# Mutating an antibody Fv against a WXG100 family protein

The target is a WXG100 family type VII secretion protein from Eubacteriales, possibly a single domain of it: MAQTVKIDTARLERDCSQFESGIRELEKCLQEMKESVEELHQSWEGPSHDTFVSNFNQSFEQMVQAGQSLTVYLESLRQSQRDYTGCEEQVRNLIQKL

The starting antibody Fv has a heavy chain (HC) and a light chain (LC): VH: EVQLVESGGGLVQPGGSLRLSCAASGYSITDSQMHWVRQAPGKGLEWIGGIEPGLDAIIFSPKFKGRFTISADTSKNTAYLQMNSLRAEDTAVYYCARIGVKGDLDYWGQGTLVTVSS VL: DIQMTQSPSSLSASVGDRVTITCRASSSVSSLYVHWYQQKPGKAPKLLIYSGDSLKSGVPSRFSGSRSGTDFTLTISSLQPEDFATYYCQQAYSRYTFGQGTKVEIK

Structure prediction before any mutation:
């Protein structure tokens, strides 16, 4: 059996699309959590509340930044897949000319 | 505190190549993304691509993929834009910019001019 | 890709005028990822408003951002001499796309 590394580009694209949907759902959940914390702020006052809100906001921003990094990483994977597919087609076309 | 300094622009003939540098200070480029944006004379802003060195992740606008490449040297805290097969329409000021938390470009360099002319 | 269509392309205004610039996305985008930049001639752009309506530190309160349905709006409530510049919107929801810019000129 010839040992070749084969990339299933169709499966990779489906997996990338599923990841993107997951990132968008994470962003939606983060926004809903932020809204809930702001509603709690309106009904709860004091130094302990202020500390909680401050810590949540820091964590929220870190999670949004992580989502942005994952989005860029996912797009980087998609662009690499398209490059590989294009190169493979060019090699095949050259071989067929022989 | 945060500063970005582009360099490497200049006059180049059509078909030539040029490498731009973006030296960062006041933060580590491994902690963020660095993006390239250009502006042709009298025209608007055009996003080229970006890099997140900590993830080895590089993305491009479809328009520029193939002729331009982006890299970083984390030991020098510097990102690079390699431009090949330059054409007259590539004449522009080239900016680097740091990404903020929401994808906002919160710090920009001063820009470096690339002129592609005979 | 998501296109950002700015209107108007240019406008002339006097000091003290209220100025409104609109940016429409070709697809739905969260305002969390829509940003506004100011650029003066010969200078780099600078971030003015992020996430639709949040002012960057040091930006005067005469600047504001809002969203109405699918349109994003930048407003300058009382134009000052230093506000004559070109303004760009930008989406960062799916890759990066700038509007074509709106030049605000002195009348």
């Amino acid at each position: 059996m010839a040992q070749t590394v084969k990339i299933d580009t169709a499966r990779l694209e489906r997996d990338c699309s599923q990841f993107e949907s997951g990132i968008r759902e994470l962003e939606k959940c983060l926004q809903e959590m932020k809204e809930s914390v702001e509603e709690l702020h309106q009904s709860w006052e004091g130094p302990s509340h202020d500390t909680f809100v401050s810590n949540f906001n820091q964590s929220f921003e870190q999670m949004v930044q992580a989502g942005q990094s994952l989005t860029v990483y996912l797009e980087s994977l998609r662009q690499s897949q398209r490059d590989y597919t294009g190169c493979e087609e060019q090699v095949r076309n050259l071989i067929q000319k022989l | 505190e945060v500063q970005l300094v582009e360099s490497g622009g200049g006059l180049v003939q059509p078909g030539g190549s040029l490498r731009l540098s973006c030296a960062a200070s006041g933060y580590s480029i491994t902690d963020s993304q660095m993006h390239w944006v250009r502006q042709a004379p009298g025209k608007g802003l055009e996003w080229i691509g970006g890099i997140e060195p900590g993830l080895d992740a590089i993305i491009f606008s479809p328009k520029f993929k193939g002729r331009f490449t982006i890299s970083a040297d984390t030991s020098k805290n510097t990102a690079y834009l390699q431009m090949n097969s330059l054409r007259a329409e590539d004449t522009a000021v080239y900016y680097c910019a740091r990404i903020g938390v929401k994808g906002d470009l919160d710090y920009w360099g001063q820009g470096t001019l690339v002129t592609v002319s005979s | 890709d998501i296109q950002m269509t700015q209107s108007p392309s240019s406008l002339s205004a006097s000091v003290g005028d209220r100025v409104t610039i609109t940016c429409r996305a070709s697809s739905s985008v969260s305002s969390l990822y829509v940003h506004w930049y100011q650029q003066k001639p010969g200078k780099a752009p600078k971030l003015l408003i992020y996430s639709g309506d949040s002012l960057k530190s040091g930006v005067p309160s005469r600047f504001s951002g809002s969203r109405s349905g699918t349109d994003f709006t930048l407003t300058i409530s009382s134009l000052q001499p230093e506000d004559f510049a070109t303004y760009y919107c930008q989406q960062a929801y799916s890759r990066y796309t700038f509007g074509q810019g709106t030049k605000v000129e002195i009348k």

Antibody residues are labeled HC or LC and numbered sequentially along each chain; unlabeled residues are the target's. All structures and binding changes described here are model predictions, not experimental observations.

The site is helical. Initially, CDR-H2 and the adjoining framework lie along Ser69 to Asp83, CDR-H3 meets Glu61, Val64 and Gln65, and the light chain reaches Arg24, Glu27, Gln68 and Glu75. Each mutant is compared with the parent, the best design up to that point.

## HC L55F

HC L55F is disfavored by the calculation. In CDR-H2, HC Leu55 packs against Ser69 and Tyr73, whereas the phenylalanine mutant has no reliable pose. A rigid ring may fit this spot poorly.

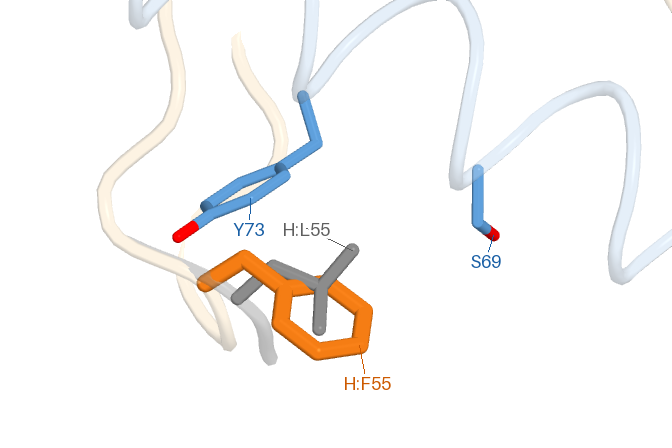
HC L55F near Ser69 and Tyr73, with the old side chain gray, the new one orange and target residues blue. Here and below, any dashes link polar atoms that lie close in one sampled model; the description keeps to bonds found in a majority of the models.

## HC I58T

The calculation disfavors HC I58T. HC Ile58, also in CDR-H2, hydrogen-bonds to Ser76 through its backbone. Threonine could in principle do the same, but the mutant cannot be placed with confidence, leaving the cause unclear.

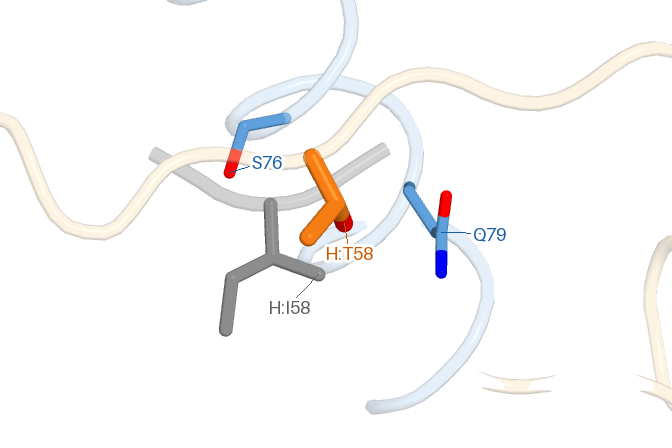
HC I58T with Ser76 and Gln79.

## HC L55R

HC L55R is also disfavored. A long, charged side chain replaces the leucine resting on Ser69 and Tyr73, and no dependable pose emerges. These uncharged neighbors offer arginine no salt bridge.

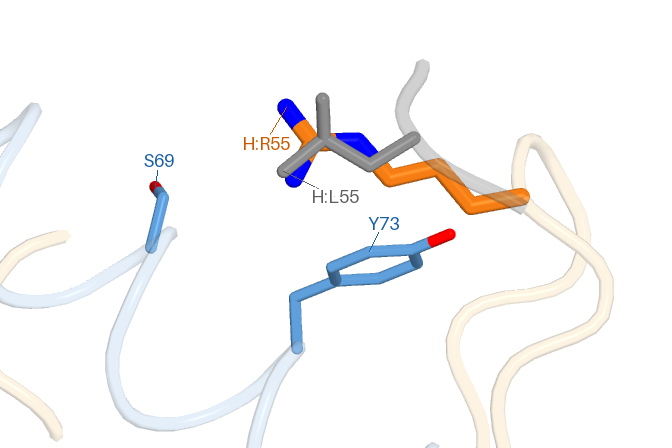
HC L55R beside Ser69 and Tyr73.

## HC I58R

Arginine at this position, HC I58R, is disfavored. With the binding geometry uncertain, the fate of the backbone bond to Ser76 is unknown. Isoleucine may help shape the loop that presents it.

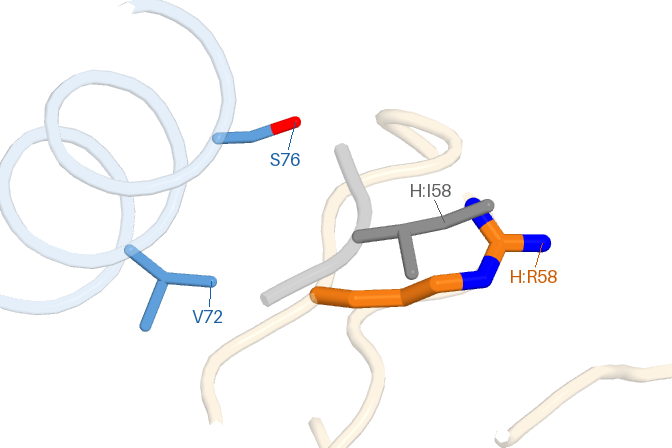
HC I58R with Val72 and Ser76.

## HC Q33W

The calculation goes against HC Q33W. HC Gln33 in CDR-H1 lies against Val72. Tryptophan offers more nonpolar surface but yields no trustworthy pose, perhaps because it is too bulky.

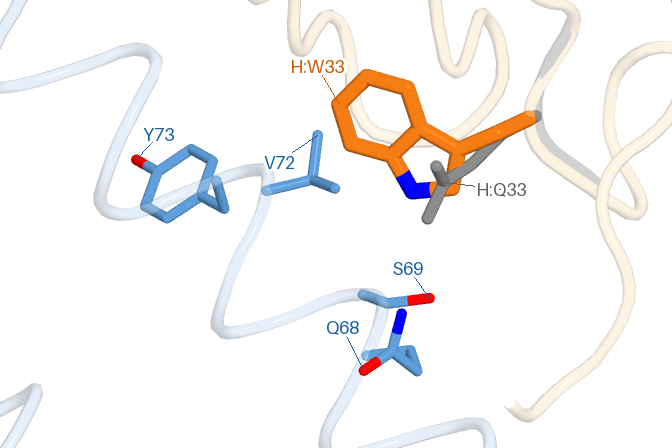
HC Q33W laid onto the parent's pose, with Gln68, Ser69, Val72 and Tyr73.

## LC Y93E

LC Y93E is disfavored. In CDR-L3, LC Tyr93 packs on Arg24 and hydrogen-bonds to it through the backbone. Glutamate could pair with arginine, yet the model settles on no clear arrangement, suggesting that the ring's packing matters more.

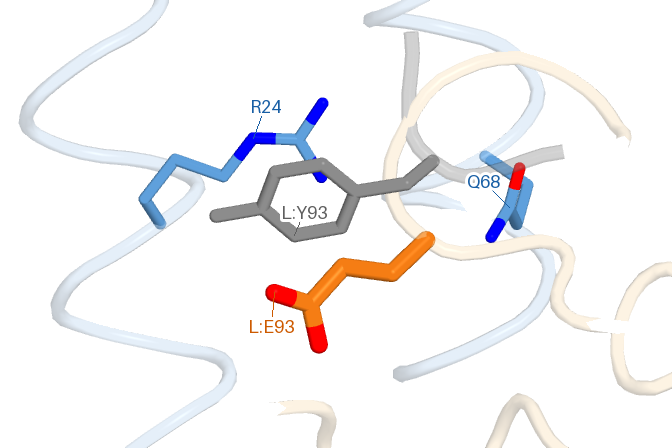
LC Y93E near Arg24 and Gln68.

## HC V101F

The calculation disfavors HC V101F. HC Val101 in CDR-H3 sits against Glu61, Val64 and Gln65. The mutant's placement is uncertain, and the helix surface may leave too little room for a phenyl group.

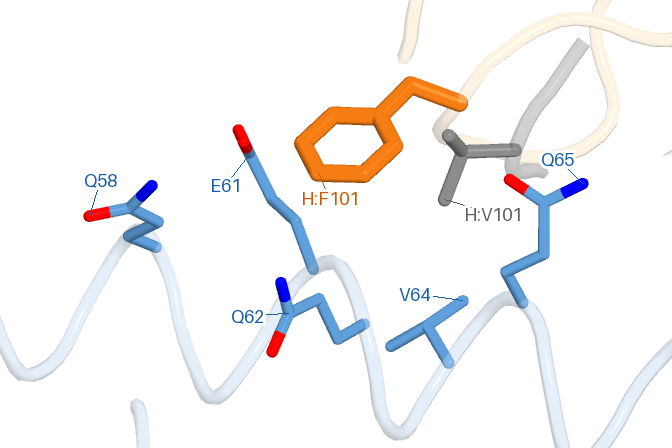
HC V101F among Gln58, Glu61, Gln62, Val64 and Gln65.

## LC S94Y

LC S94Y is disfavored relative to the parent. LC Ser94 in CDR-L3 only grazes Arg24, and tyrosine gives no reliable complex. So slight an original contact does not explain the result.

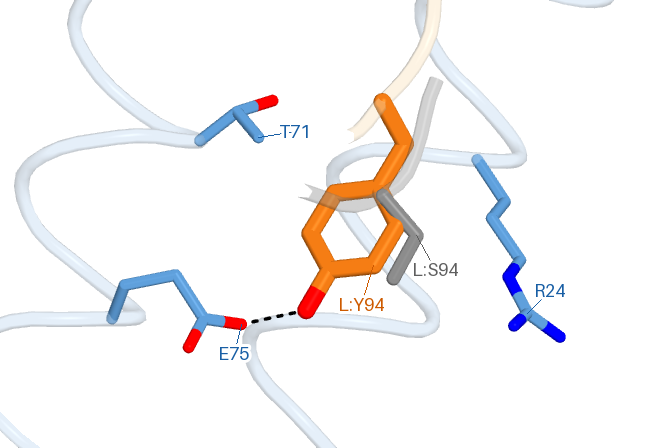
LC S94Y with Arg24, Thr71 and Glu75.

## HC L55S

The calculation disfavors HC L55S, which again lacks a convincing pose. Serine has little surface to lay against Ser69 and Tyr73. With phenylalanine and arginine also disfavored, the position appears to suit a medium-sized aliphatic residue.

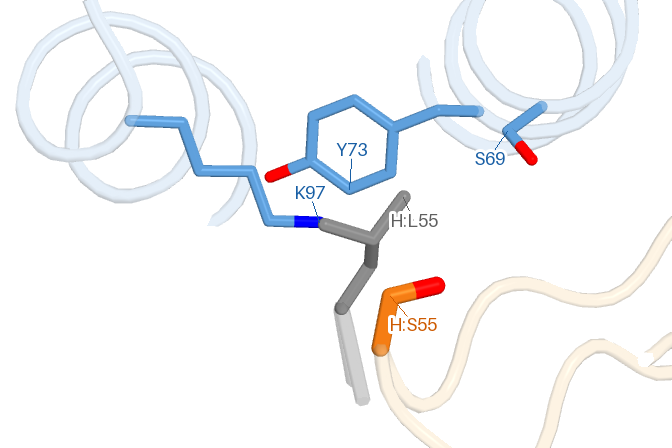
HC L55S with Ser69, Tyr73 and Lys97.

## HC K102Y

HC K102Y is favored by the calculation and becomes the parent. HC Lys102 in CDR-H3 merely brushes Glu61, Val64 and Gln68, whereas tyrosine packs against the target's Phe60 and Val64 and hydrogen-bonds to Glu61. A ring with a polar tip plausibly suits a hydrophobic patch edged by a carboxylate.

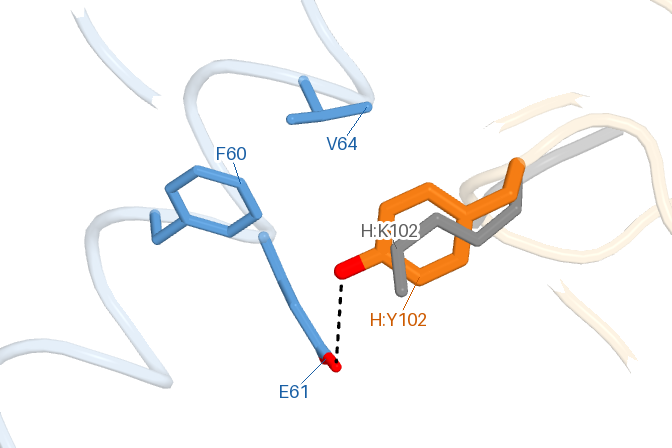
HC K102Y beside Phe60, Glu61 and Val64.

## HC Y102W

HC Y102W is strongly disfavored. Tyrosine's packing and its bond to Glu61 give way to a complex that cannot be modeled reliably. Aromatic character alone seems insufficient, as tryptophan is larger and lacks the hydroxyl.

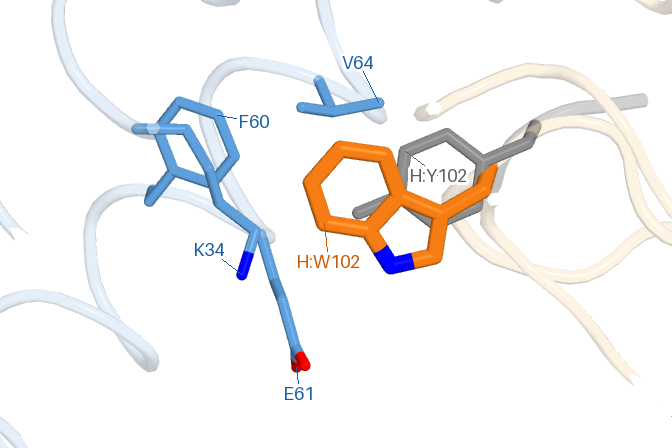
HC Y102W with Lys34, Phe60, Glu61 and Val64.

## HC E52H

The calculation favors HC E52H, which is carried forward alongside HC K102Y. In CDR-H2, HC Glu52 touches and hydrogen-bonds to Ser69, while histidine packs on Val72 instead. A largely neutral ring may suit this uncharged surface well enough to outweigh the lost bond.

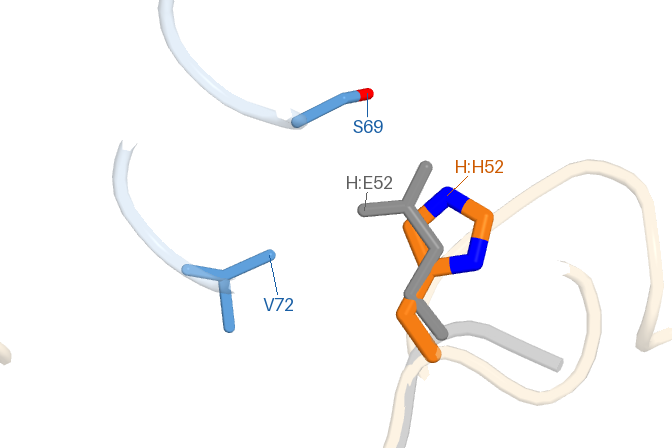
HC E52H near Ser69 and Val72.

## HC I58F

HC I58F is heavily disfavored. Phenylalanine keeps the backbone bond to Ser76 and adds packing on Gln79. However, HC Gln33 leaves Val72, HC Ile59 leaves Ser76, and HC Phe60 loses its backbone bond to Gln79, while HC Lys65 comes near the like-charged Arg82. As with threonine and arginine, replacing isoleucine may unsettle the surrounding segment.

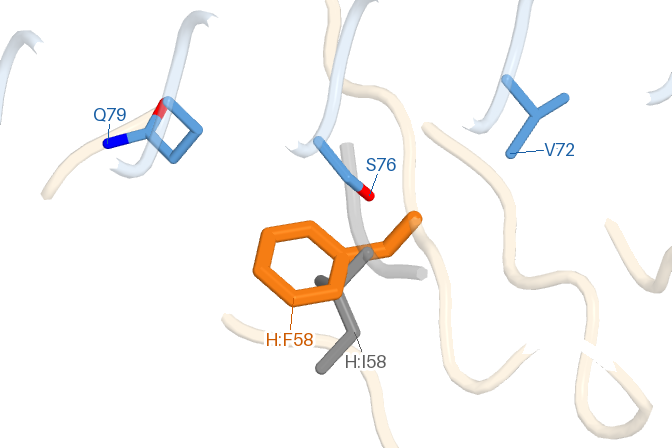
HC I58F with Val72, Ser76 and Gln79.

## HC V101P

HC V101P is favored and joins the parent. Proline retains valine's packing on Glu61 and Gln65 but gives up Val64. Gln68 gains hydrogen bonds from HC Gln33 and LC Tyr96 while losing one from LC Tyr33. Compact where phenylalanine is bulky, proline may hold CDR-H3 in a shape that improves the fit nearby.

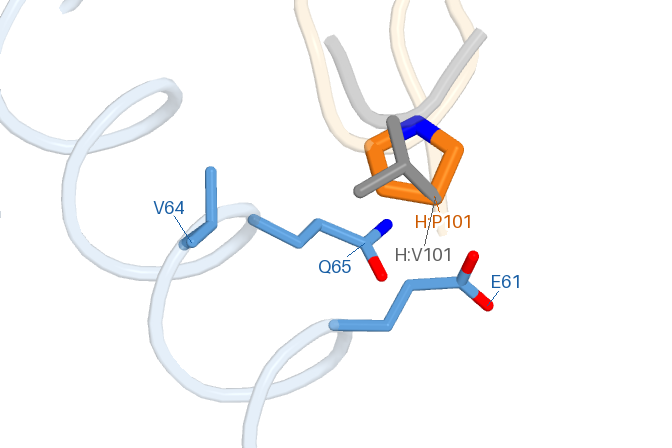
HC V101P beside Glu61, Val64 and Gln65.

## LC Y33K

The calculation disfavors LC Y33K. LC Tyr33 in CDR-L1 hydrogen-bonds to Glu27 and packs on Glu27, Val64 and Gln68. Lysine forms a salt bridge with Glu27 and a hydrogen bond to Gln68, but the packing disappears, as does the bond from HC Gln33 to Gln68. The charge pair apparently cannot compensate.

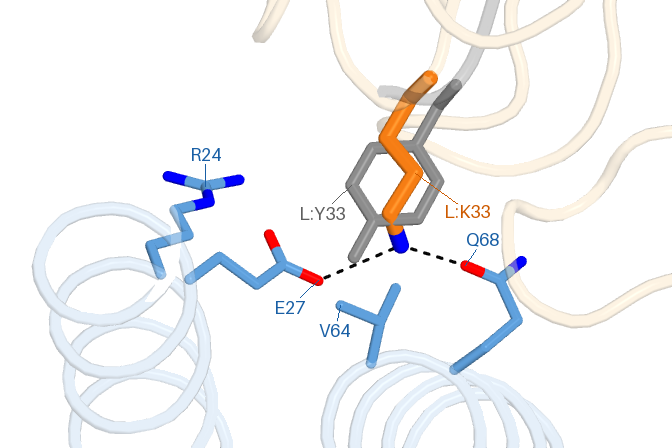
LC Y33K with Arg24, Glu27, Val64 and Gln68.

## LC L32G

LC L32G is disfavored by a wide margin. LC Leu32 in CDR-L1 covers Gln31, Phe60 and Val64, whereas glycine keeps no stable contact. HC Pro101 and HC Tyr102 also lose their respective packing and hydrogen bond with Glu61, and HC Gln33 its bond to Gln68. The leucine probably anchors this end of the interface.

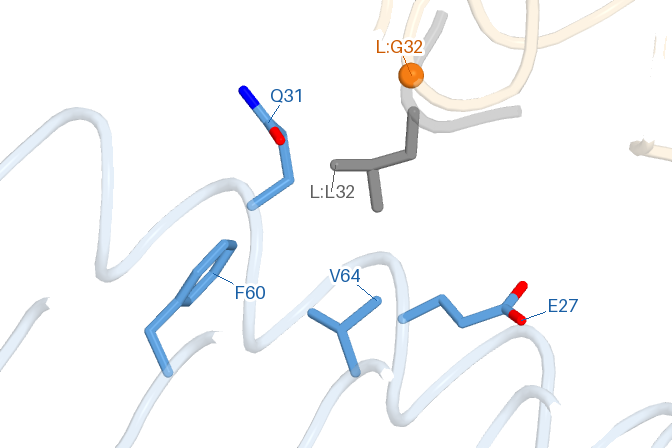
LC L32G near Glu27, Gln31, Phe60 and Val64.

## HC I59L

Though conservative, HC I59L is disfavored. HC Ile59 in CDR-H2 rests on Val72, Glu75 and Ser76. Leucine keeps Glu75 but trades the others for Gln79, suggesting that the position of the branch matters for reaching Val72.

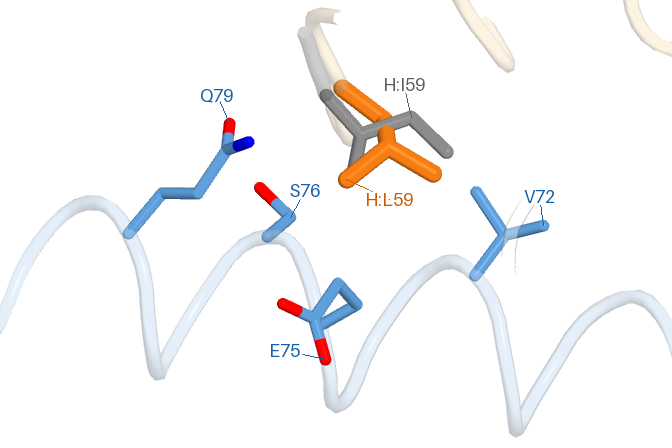
HC I59L with Val72, Glu75, Ser76 and Gln79.

## HC H52T

The calculation strongly disfavors HC H52T, for which no credible pose is found. In the current parent, HC His52 only skims Ser69, so direct contacts do not explain the drop. Its ring may fill space or support the loop in a way that threonine cannot.

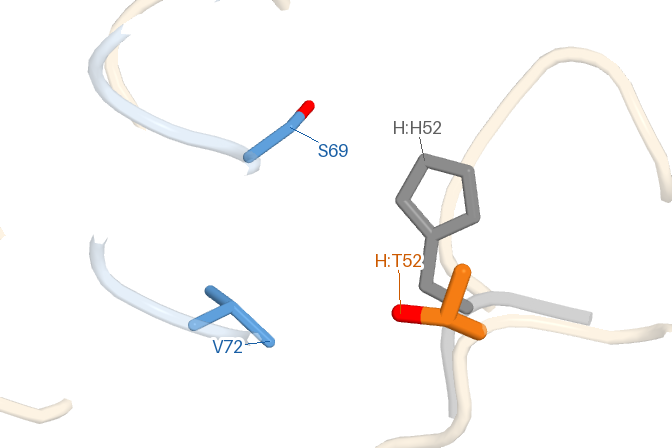
HC H52T laid onto the parent's pose, with Ser69 and Val72.

## The resulting design

The best design combines HC E52H, V101P and K102Y with an unchanged light chain: VH: EVQLVESGGGLVQPGGSLRLSCAASGYSITDSQMHWVRQAPGKGLEWIGGIHPGLDAIIFSPKFKGRFTISADTSKNTAYLQMNSLRAEDTAVYYCARIGPYGDLDYWGQGTLVTVSS VL: DIQMTQSPSSLSASVGDRVTITCRASSSVSSLYVHWYQQKPGKAPKLLIYSGDSLKSGVPSRFSGSRSGTDFTLTISSLQPEDFATYYCQQAYSRYTFGQGTKVEIK

The calculation strongly favors it over the starting Fv, although confidence in its predicted interface is only moderate.

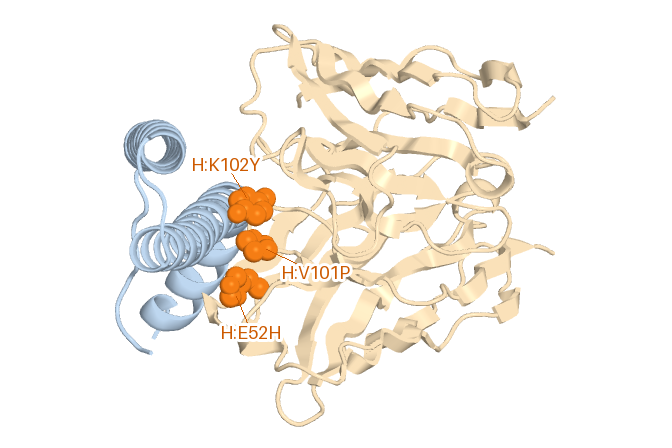
The final complex, with the target pale blue, the Fv pale orange and side chains that differ from the start as orange spheres.

## What the target asks of a binder

Around the target's Phe60, Glu61 and Val64, the predictions favor hydrophobic packing with a well-placed polar group: leucine at LC 32, tyrosine at HC 102 and a compact proline at HC 101. Tyrosines at LC 33 and LC 93 are preferred against Glu27 and Arg24, while HC Gln33 and LC Tyr96 supply hydrogen bonds to Gln68.

From Ser69 to Ser76, the predictions favor the aliphatic shapes of HC Leu55, HC Ile58 and HC Ile59, with histidine at HC 52 despite its limited direct contact. Backbone bonds from HC Ile58 to Ser76 and HC Phe60 to Gln79 persist in the final model, as do salt bridges from HC Lys65 to Asp83 and LC Arg95 to Glu75, though the last three of these antibody residues are untested.

The predictions argue against larger rings at HC 33, 55, 58, 101 and 102 or LC 94, and against shrinking HC 52, HC 55 or LC 32. They also disfavor exchanging a packed light-chain tyrosine for a charged residue, even one that complements the target.